The target is a head-tail joining protein from a tailed bacteriophage (Caudoviricetes sp.).

Target sequence: MNLRAIANSVTCGINPNTQATLKQNNGFLVADDGSQVASYTEIPVTIQVQALSTKDLLHLGDMAQQGQYTTIYINGLIDAQVRSLAKGEDLVVFDDTTWKVTSVEERYSKIWTRVIVCRQ

The starting design is a 67-residue minibinder with two helices: SLEDRPWTPEEFREIEALNERLMDELDEAQLRMRARGASPDEREAVMERLFDGFHRQVREIERKYAQ

Computed backbone of the complex, before any changes:
């Protein structure tokens, strides 16, 4: 491992541009046994993770004490993908942890989307 | 309106370059906020200011290419 690779591995937890996978729920498939299984489309995205603000905590109310929540900003979503987030069934995976999109808070210039997510 | 118009290829390239600069600015801001122990509310305010600035810059590019 060269010195640059060592430096990058040490700073991975500091780099806020985090690679994540958006799992967009696209309904259910009928399995061979007739049961319904959730189906997802996986989209690689870059995100910025943030702690909840006071406004976010007030919005969540008692829910903030009943789960682990955080805020993320997602780069690169198109309007159709954002509409899917509002249905409340989509997942974002980063740091080997799955988070469910709870609410869409804001969009910026059709490129960045701020969401509140709950650890699953 | 400007919001509904698809971006031209040259316009898209400028907006892409702007977004790449924003991603660097976000990383730098996050590092500074961590170093000074910024509160979550301070962090939100900084992020929103950067995104608002980005939005204004995208609108300027859109206006340039709408002429």
């Amino acid at each position: 491992m060269n010195l640059r690779a060592i430096a990058n591995s040490v700073t991975c937890g500091i780099n806020p541009n985090t690679q994540a996978t958006l799992k967009q729920n696209n309904g259910f498939l009928v399995a061979d046994d007739g049961s319904q299984v959730a189906s997802y489309t996986e989209i690689p995205v870059t995100i910025q993770v943030q702690a909840l603000s006071t406004k976010d905590l007030l919005h969540l109310g008692d829910m903030a004490q009943q789960g682990q929540y955080t805020t993320i900003y997602i780069n690169g979503l198109i309007d159709a993908q954002v509409r899917s987030l509002a249905k409340g069934e989509d997942l974002v995976v980063f740091d080997d942890t799955t988070w469910k999109v709870t609410s869409v808070e804001e969009r910026y210039s059709k490129i960045w989307t701020r969401v509140i997510v709950c650890r699953q | 309106s400007l919001e509904d118009r698809p971006w031209t290829p040259e316009e898209f390239r400028e907006i892409e370059a702007l977004n790449e600069r924003l991603m660097d600015e976000l990383d730098e801001a996050q590092l500074r906020m961590r170093a000074r122990g910024a509160s979550p509310d301070e962090r939100e305010a900084v992020m929103e200011r950067l995104f608002d600035g980005f939005h204004r810059q995208v609108r300027e590019i859109e206006r340039k290419y709408a002429q």

The site spans strands of the target that carry the aromatic Tyr73, Tyr108 and Trp112, the polar Gln48, Gln50 and Asn75, and the charged Arg114. Loops contribute Pro16 and Asn17, which meet the binder's first helix, and Ala51 and Ser53, which meet its second. All structures here are predicted, and every verdict on binding is computed from them rather than measured.

The starting design is the first running best. The Arg34Gln + Pro40Asn variant is predicted to bind the target about as well. Binder Arg34 only grazes target Gly13 and Ile14, so little seems lost when glutamine makes no lasting contact. On the second helix, Asn40 keeps proline's contact with target Ala51 and adds a hydrogen bond to the backbone of Leu52, without evident net benefit. Neither change is kept.

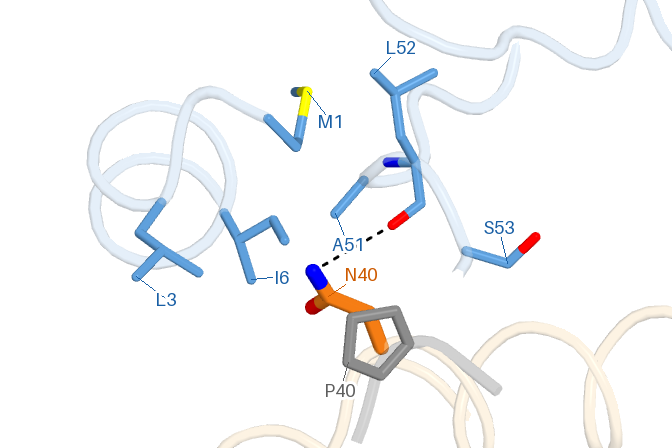
Pro40Asn is shown near target Ala51, Leu52 and Ser53, with the old side chain gray, the new one orange and target residues blue. Each close-up shows one of several predicted models, with close polar atoms joined by dashes; some don't hold up in repeat predictions, and the text doesn't count them.

Glu3Tyr + Arg34His is predicted to make the design bind far worse. Glu3, in the binder's opening loop, originally makes a backbone hydrogen bond to target Lys110, while binder Arg34 is peripheral. The variant cannot be placed reliably on the target, and these sparse contacts do not explain so large a loss.

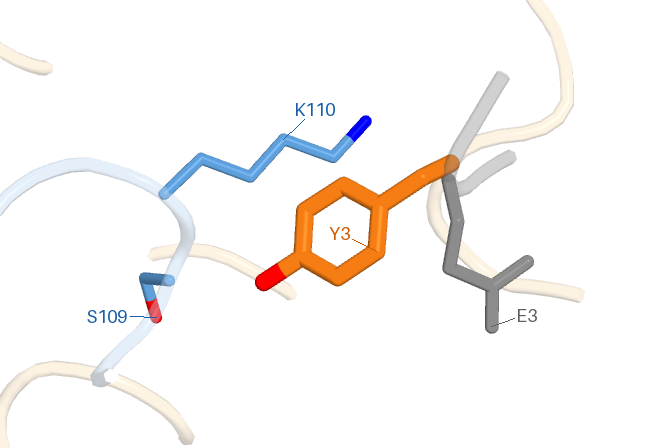
Glu3Tyr is overlaid on the earlier pose beside target Ser109 and Lys110.

Binding is next modelled for Phe51Lys, which hurts it severely. Phe51, on the binder's second helix, nestles against target Tyr73, Tyr108 and Trp112. With lysine, no convincing complex forms, probably because burying a charge among these rings is costly.

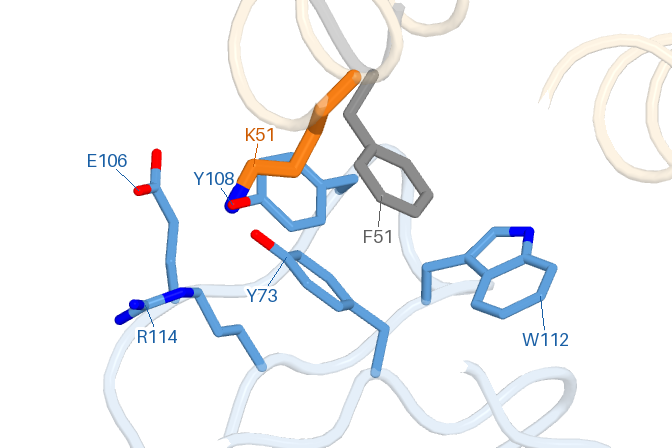
Phe51Lys is superimposed on the earlier pose among target Tyr73, Tyr108, Trp112 and Arg114.

The Leu26Arg variant is expected to bind far less avidly than the running best. Leu26, on the first helix, rests against target Gln48 and Trp112. Arginine leaves the binder's position uncertain, suggesting that a long, charged side chain cannot replace this compact nonpolar contact.

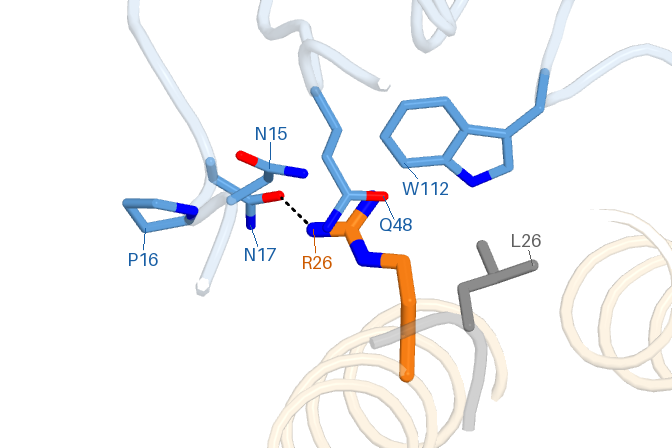
Leu26Arg appears with target Pro16, Asn17, Gln48 and Trp112.

Gln30Leu + Met47Leu is expected to weaken binding. Binder Leu30 still touches target Pro16 but cannot make glutamine's hydrogen bond to Gln48. On the second helix, Leu47 retains target Tyr73 and exchanges Gln48 for Gln50. Binder Asp27 also loses its hydrogen bond to target Gln48 and its packing against Asn17. Withdrawal from Gln48 may explain the decline, though this variant cannot apportion it between the changes.

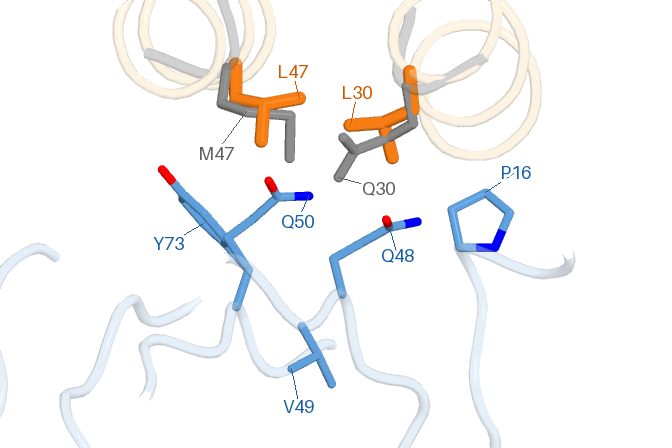
Gln30Leu + Met47Leu is drawn with target Pro16, Gln48, Gln50 and Tyr73.

For Glu48Ala + Phe51Tyr, predicted binding falls steeply, and no dependable arrangement emerges. Binder Glu48 originally hydrogen-bonds to target Tyr73 and Tyr108 and forms a salt bridge with Arg114. Alanine can do neither, while tyrosine at 51 brings a hydroxyl toward the aromatic patch. Either change could be responsible.

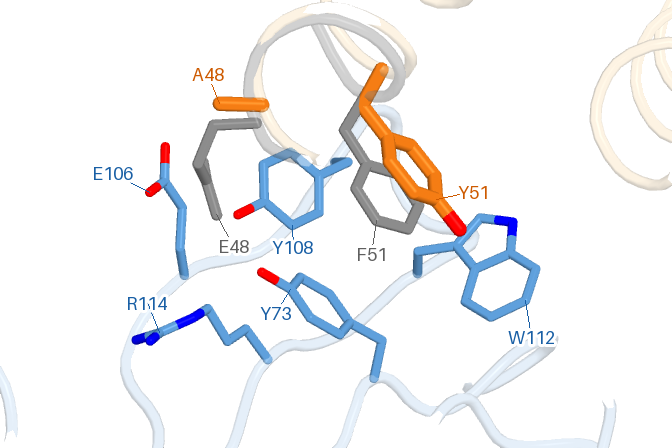
Glu48Ala + Phe51Tyr is laid onto the earlier pose near target Tyr73, Tyr108, Trp112 and Arg114.

The Leu22Ile + Phe51Gly variant is predicted to bind much less avidly than the running best. Both original binder residues lean on target Trp112. Glycine removes a whole side chain and suits helices poorly, and isoleucine moves a branch closer to the backbone. The complex is uncertain, plausibly because packing around the tryptophan is depleted.

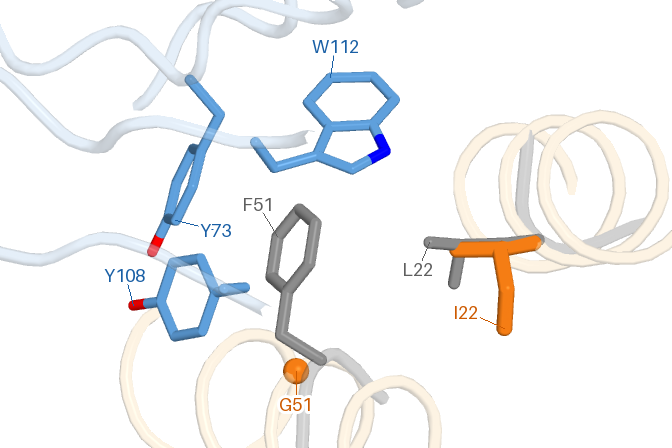
Leu22Ile + Phe51Gly is overlaid on the earlier pose against target Tyr73, Tyr108 and Trp112.

Arg43Gln is predicted to make binding far worse. Arg43, on the binder's second helix, merely brushes target Gln50, yet the variant finds no reliable position. The contacts offer no explanation, a reminder that a marginal contact need not mark a freely replaceable residue.

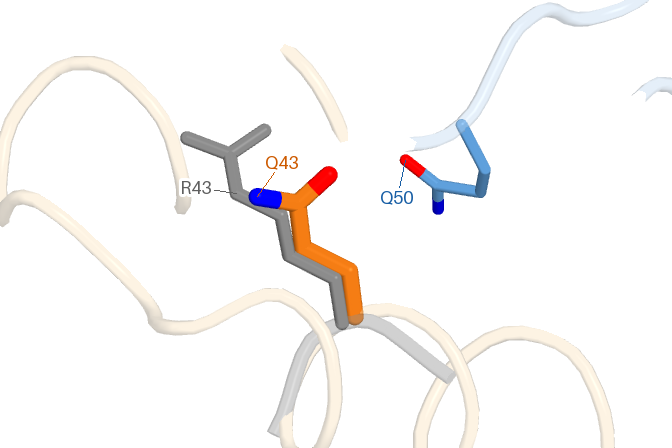
Arg43Gln is superimposed on the earlier pose next to target Gln50.

Binding is computed for Glu44Gly + Phe54Tyr, which hurts it greatly. Glycine gives up binder Glu44's hydrogen bond to target Ser53 and salt bridge with Arg114, and may loosen the second helix. Binder Tyr54 keeps target Ser109 and Trp112 but loses Ile111. Elsewhere, binder Gln30 gains a hydrogen bond to target Gln50, while binder Glu48 loses one to target Tyr108. The losses along the second helix appear to dominate.

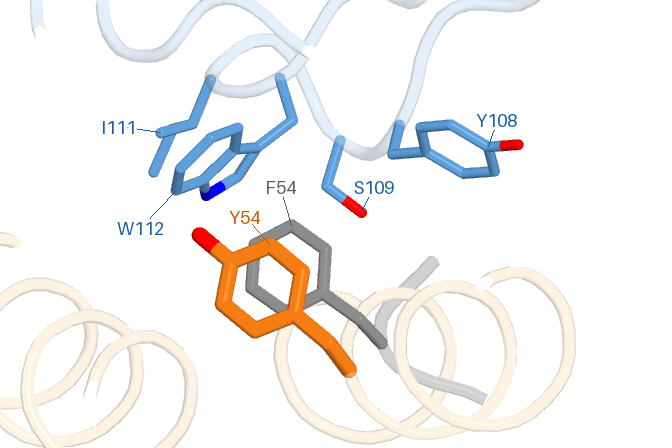
Phe54Tyr is shown with target Tyr108, Ser109, Ile111 and Trp112.

The Phe51Leu variant is predicted to bind far less avidly than the running best. Leucine is nonpolar but offers less surface than phenylalanine to target Tyr73, Tyr108 and Trp112. No trustworthy complex results, so the design may depend on the larger side chain.

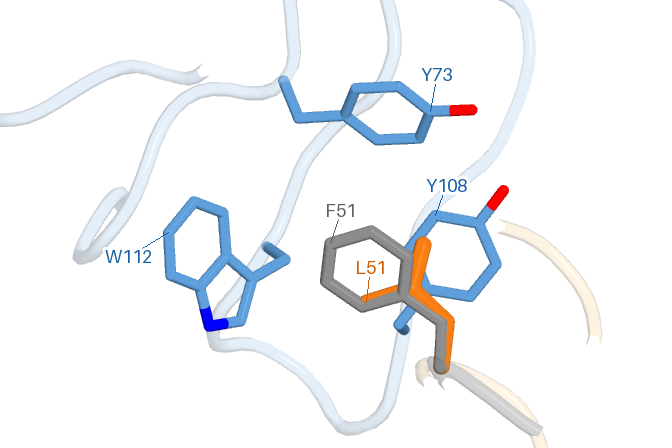
Phe51Leu is laid onto the earlier pose beside target Tyr73, Tyr108 and Trp112.

Asn19Ile is expected to weaken binding sharply. Asn19, on the first helix, hydrogen-bonds to target Asn75 and Trp112, which an isoleucine side chain cannot do. The binder's placement becomes doubtful, suggesting that these directional bonds help align the helix.

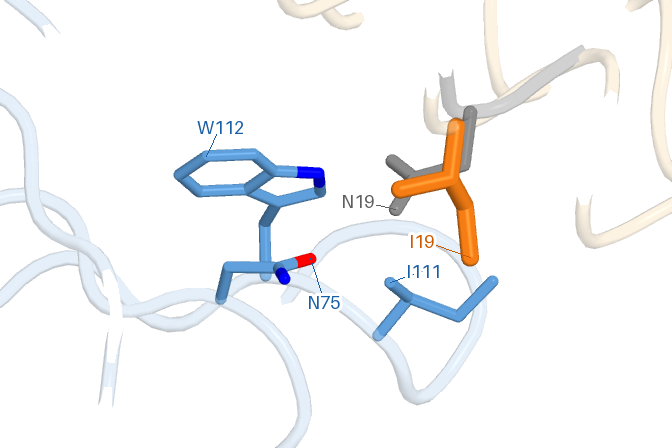
Asn19Ile is overlaid on the earlier pose near target Asn75, Ile111 and Trp112.

Binding is modelled for Gln30Leu alone, which hurts it. Leucine keeps target Pro16 and reaches Ile14 but forfeits the hydrogen bond to Gln48. Binder Met23 and Asp27 also each lose a contact with target Asn17. As in the earlier pairing with Met47Leu, nonpolar packing seems a poor substitute for the amide at position 30.

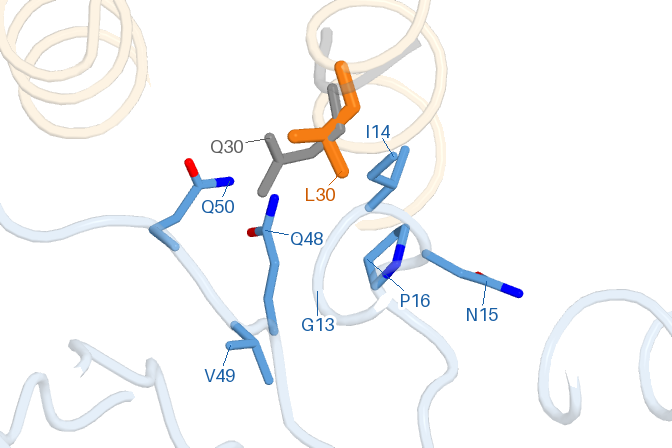
Gln30Leu appears with target Ile14, Pro16, Gln48 and Gln50.

The Leu26Gln + Phe51Ile variant is expected to bind much less avidly than the running best. Both changes disturb binder residues that cover target Trp112. Glutamine brings a polar group to a nonpolar contact, and branched isoleucine may fit the aromatic patch less well than a flat ring. Either could account for the lack of a credible complex.

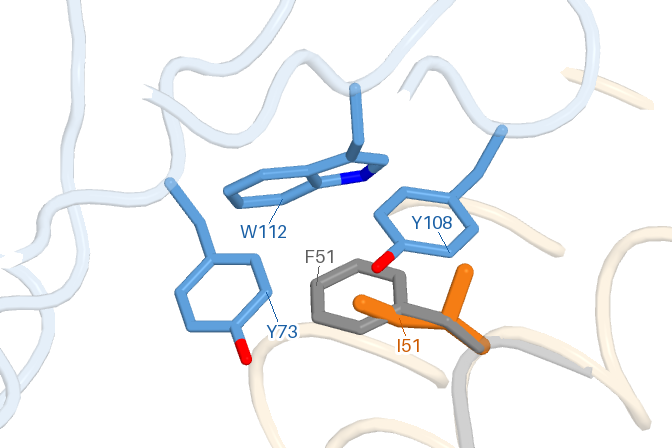
Phe51Ile is superimposed on the earlier pose against target Tyr73, Tyr108 and Trp112.

Asp27Asn is predicted to make the design bind the target better. On the first helix, Asp27 lies against target Pro16 and Asn17 and hydrogen-bonds to Asn17 and Gln48. Asparagine retains only the Pro16 contact, and binder Leu31 now joins it there. A neutral amide may be cheaper to bury against this uncharged loop than a carboxylate, even with fewer hydrogen bonds. This variant replaces the starting design as the running best.

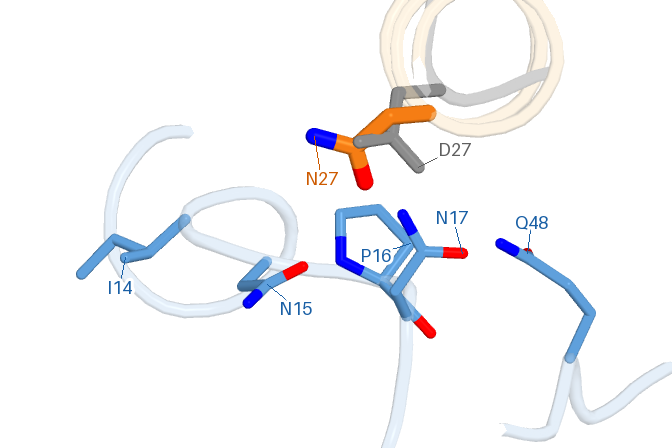
Asp27Asn is drawn with target Pro16, Asn17 and Gln48.

With Asn27 in place, binding is computed again for Phe51Leu, which neither helps nor hurts appreciably. Binder Leu51 touches target Tyr73, Tyr108 and Trp112, just as phenylalanine does, although binder Leu26 loses contact with target Gln48. The same change is very costly in the starting design, so Asn27 apparently makes the interface more tolerant of a smaller side chain. The running best keeps Phe51.

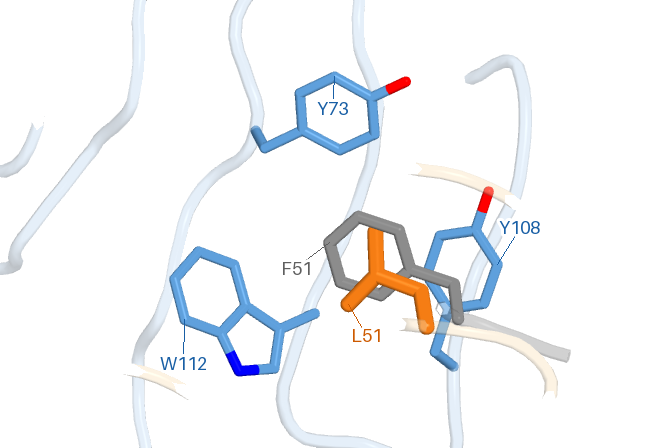
Phe51Leu is shown among target Tyr73, Tyr108 and Trp112.

The Leu2Pro + Leu22Val variant is expected to bind about as well as the running best. Binder position 2, in the opening loop, makes no persistent contact with either side chain. At 22, the shorter valine no longer reaches target Trp112, so that contact seems dispensable here, perhaps because other binder residues still cover the ring. Neither change is carried forward.

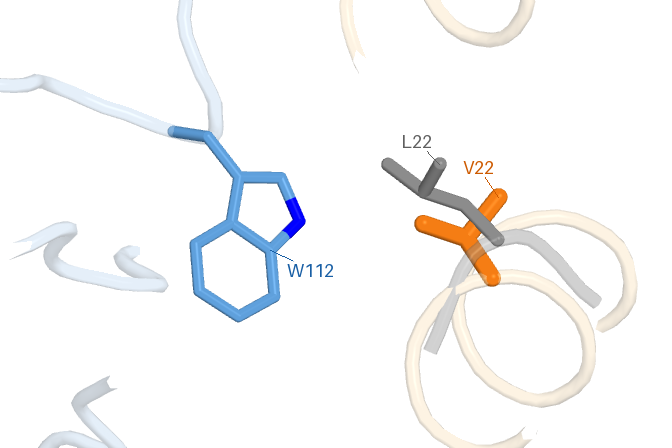
Leu22Val appears beside target Trp112.

Glu44His + Phe51Leu is predicted to improve binding. In the running best, binder Glu44 hydrogen-bonds to target Ser53 and forms salt bridges with Lys55 and Arg114, but sits close to the negative charge of Asp56. Histidine lies against target Gln50, Ser53, Thr71 and Tyr73, and hydrogen-bonds to Tyr73, Arg114 and the backbone of Ala51. Binder Leu51 keeps its aromatic partners, while binder Leu26 and Gln30 lose their contacts with target Gln48. Because Phe51Leu alone is about neutral in this background, the gain probably comes from His44, whose broader packing and relief of charge repulsion may outweigh the lost salt bridges. Both changes enter the running best.

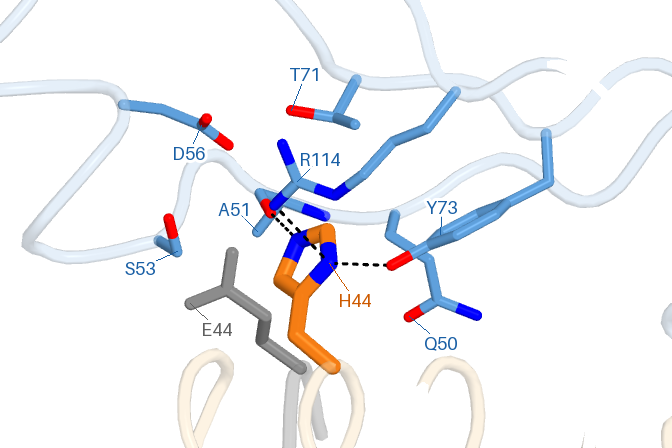
Glu44His is drawn with target Gln50, Ala51, Ser53, Asp56, Thr71, Tyr73 and Arg114.

The best design overall carries Asp27Asn + Glu44His + Phe51Leu. It is predicted to bind far better than the starting design, and its interface is modelled with confidence.

Final sequence: SLEDRPWTPEEFREIEALNERLMDELNEAQLRMRARGASPDERHAVMERLLDGFHRQVREIERKYAQ

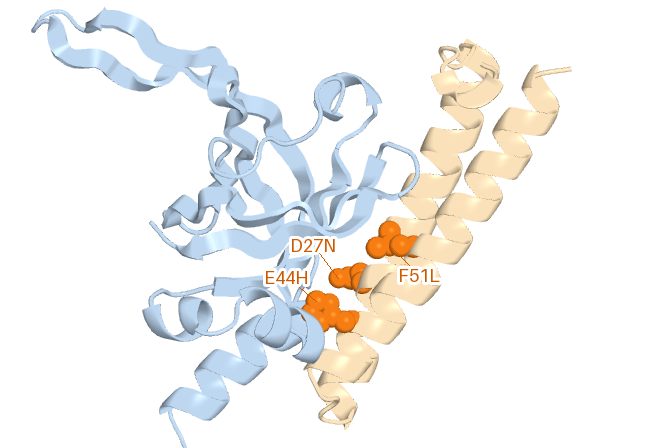
The whole final complex is shown with the target pale blue, the binder pale orange and the side chains changed by Asp27Asn + Glu44His + Phe51Leu as orange spheres.

The predictions favor a binder that covers target Tyr73, Tyr108 and Trp112 with nonpolar side chains, here chiefly Met23, Leu26, Met47, Leu51 and Phe54. Binder position 51 accepts phenylalanine, or leucine once Asn27 is present. A positive charge at 26 or 51 is strongly disfavored. Glycine, isoleucine and tyrosine at 51 also appear in poor variants, though always alongside another change.

Around this core, the predictions favor polar side chains matched to their neighbors. On the binder's first helix these are amides: Asn19 toward target Asn75 and Trp112, Asn27 against target Pro16 and Asn17, and Gln30 near target Gln48 and Gln50. On the second, histidine is preferred to glutamate at 44, and Glu48 remains paired with target Arg114. The models argue for keeping binder Arg43 despite its faint contact, and for avoiding acidic side chains at 27 and 44 and nonpolar replacements for the amides at 19 and 30.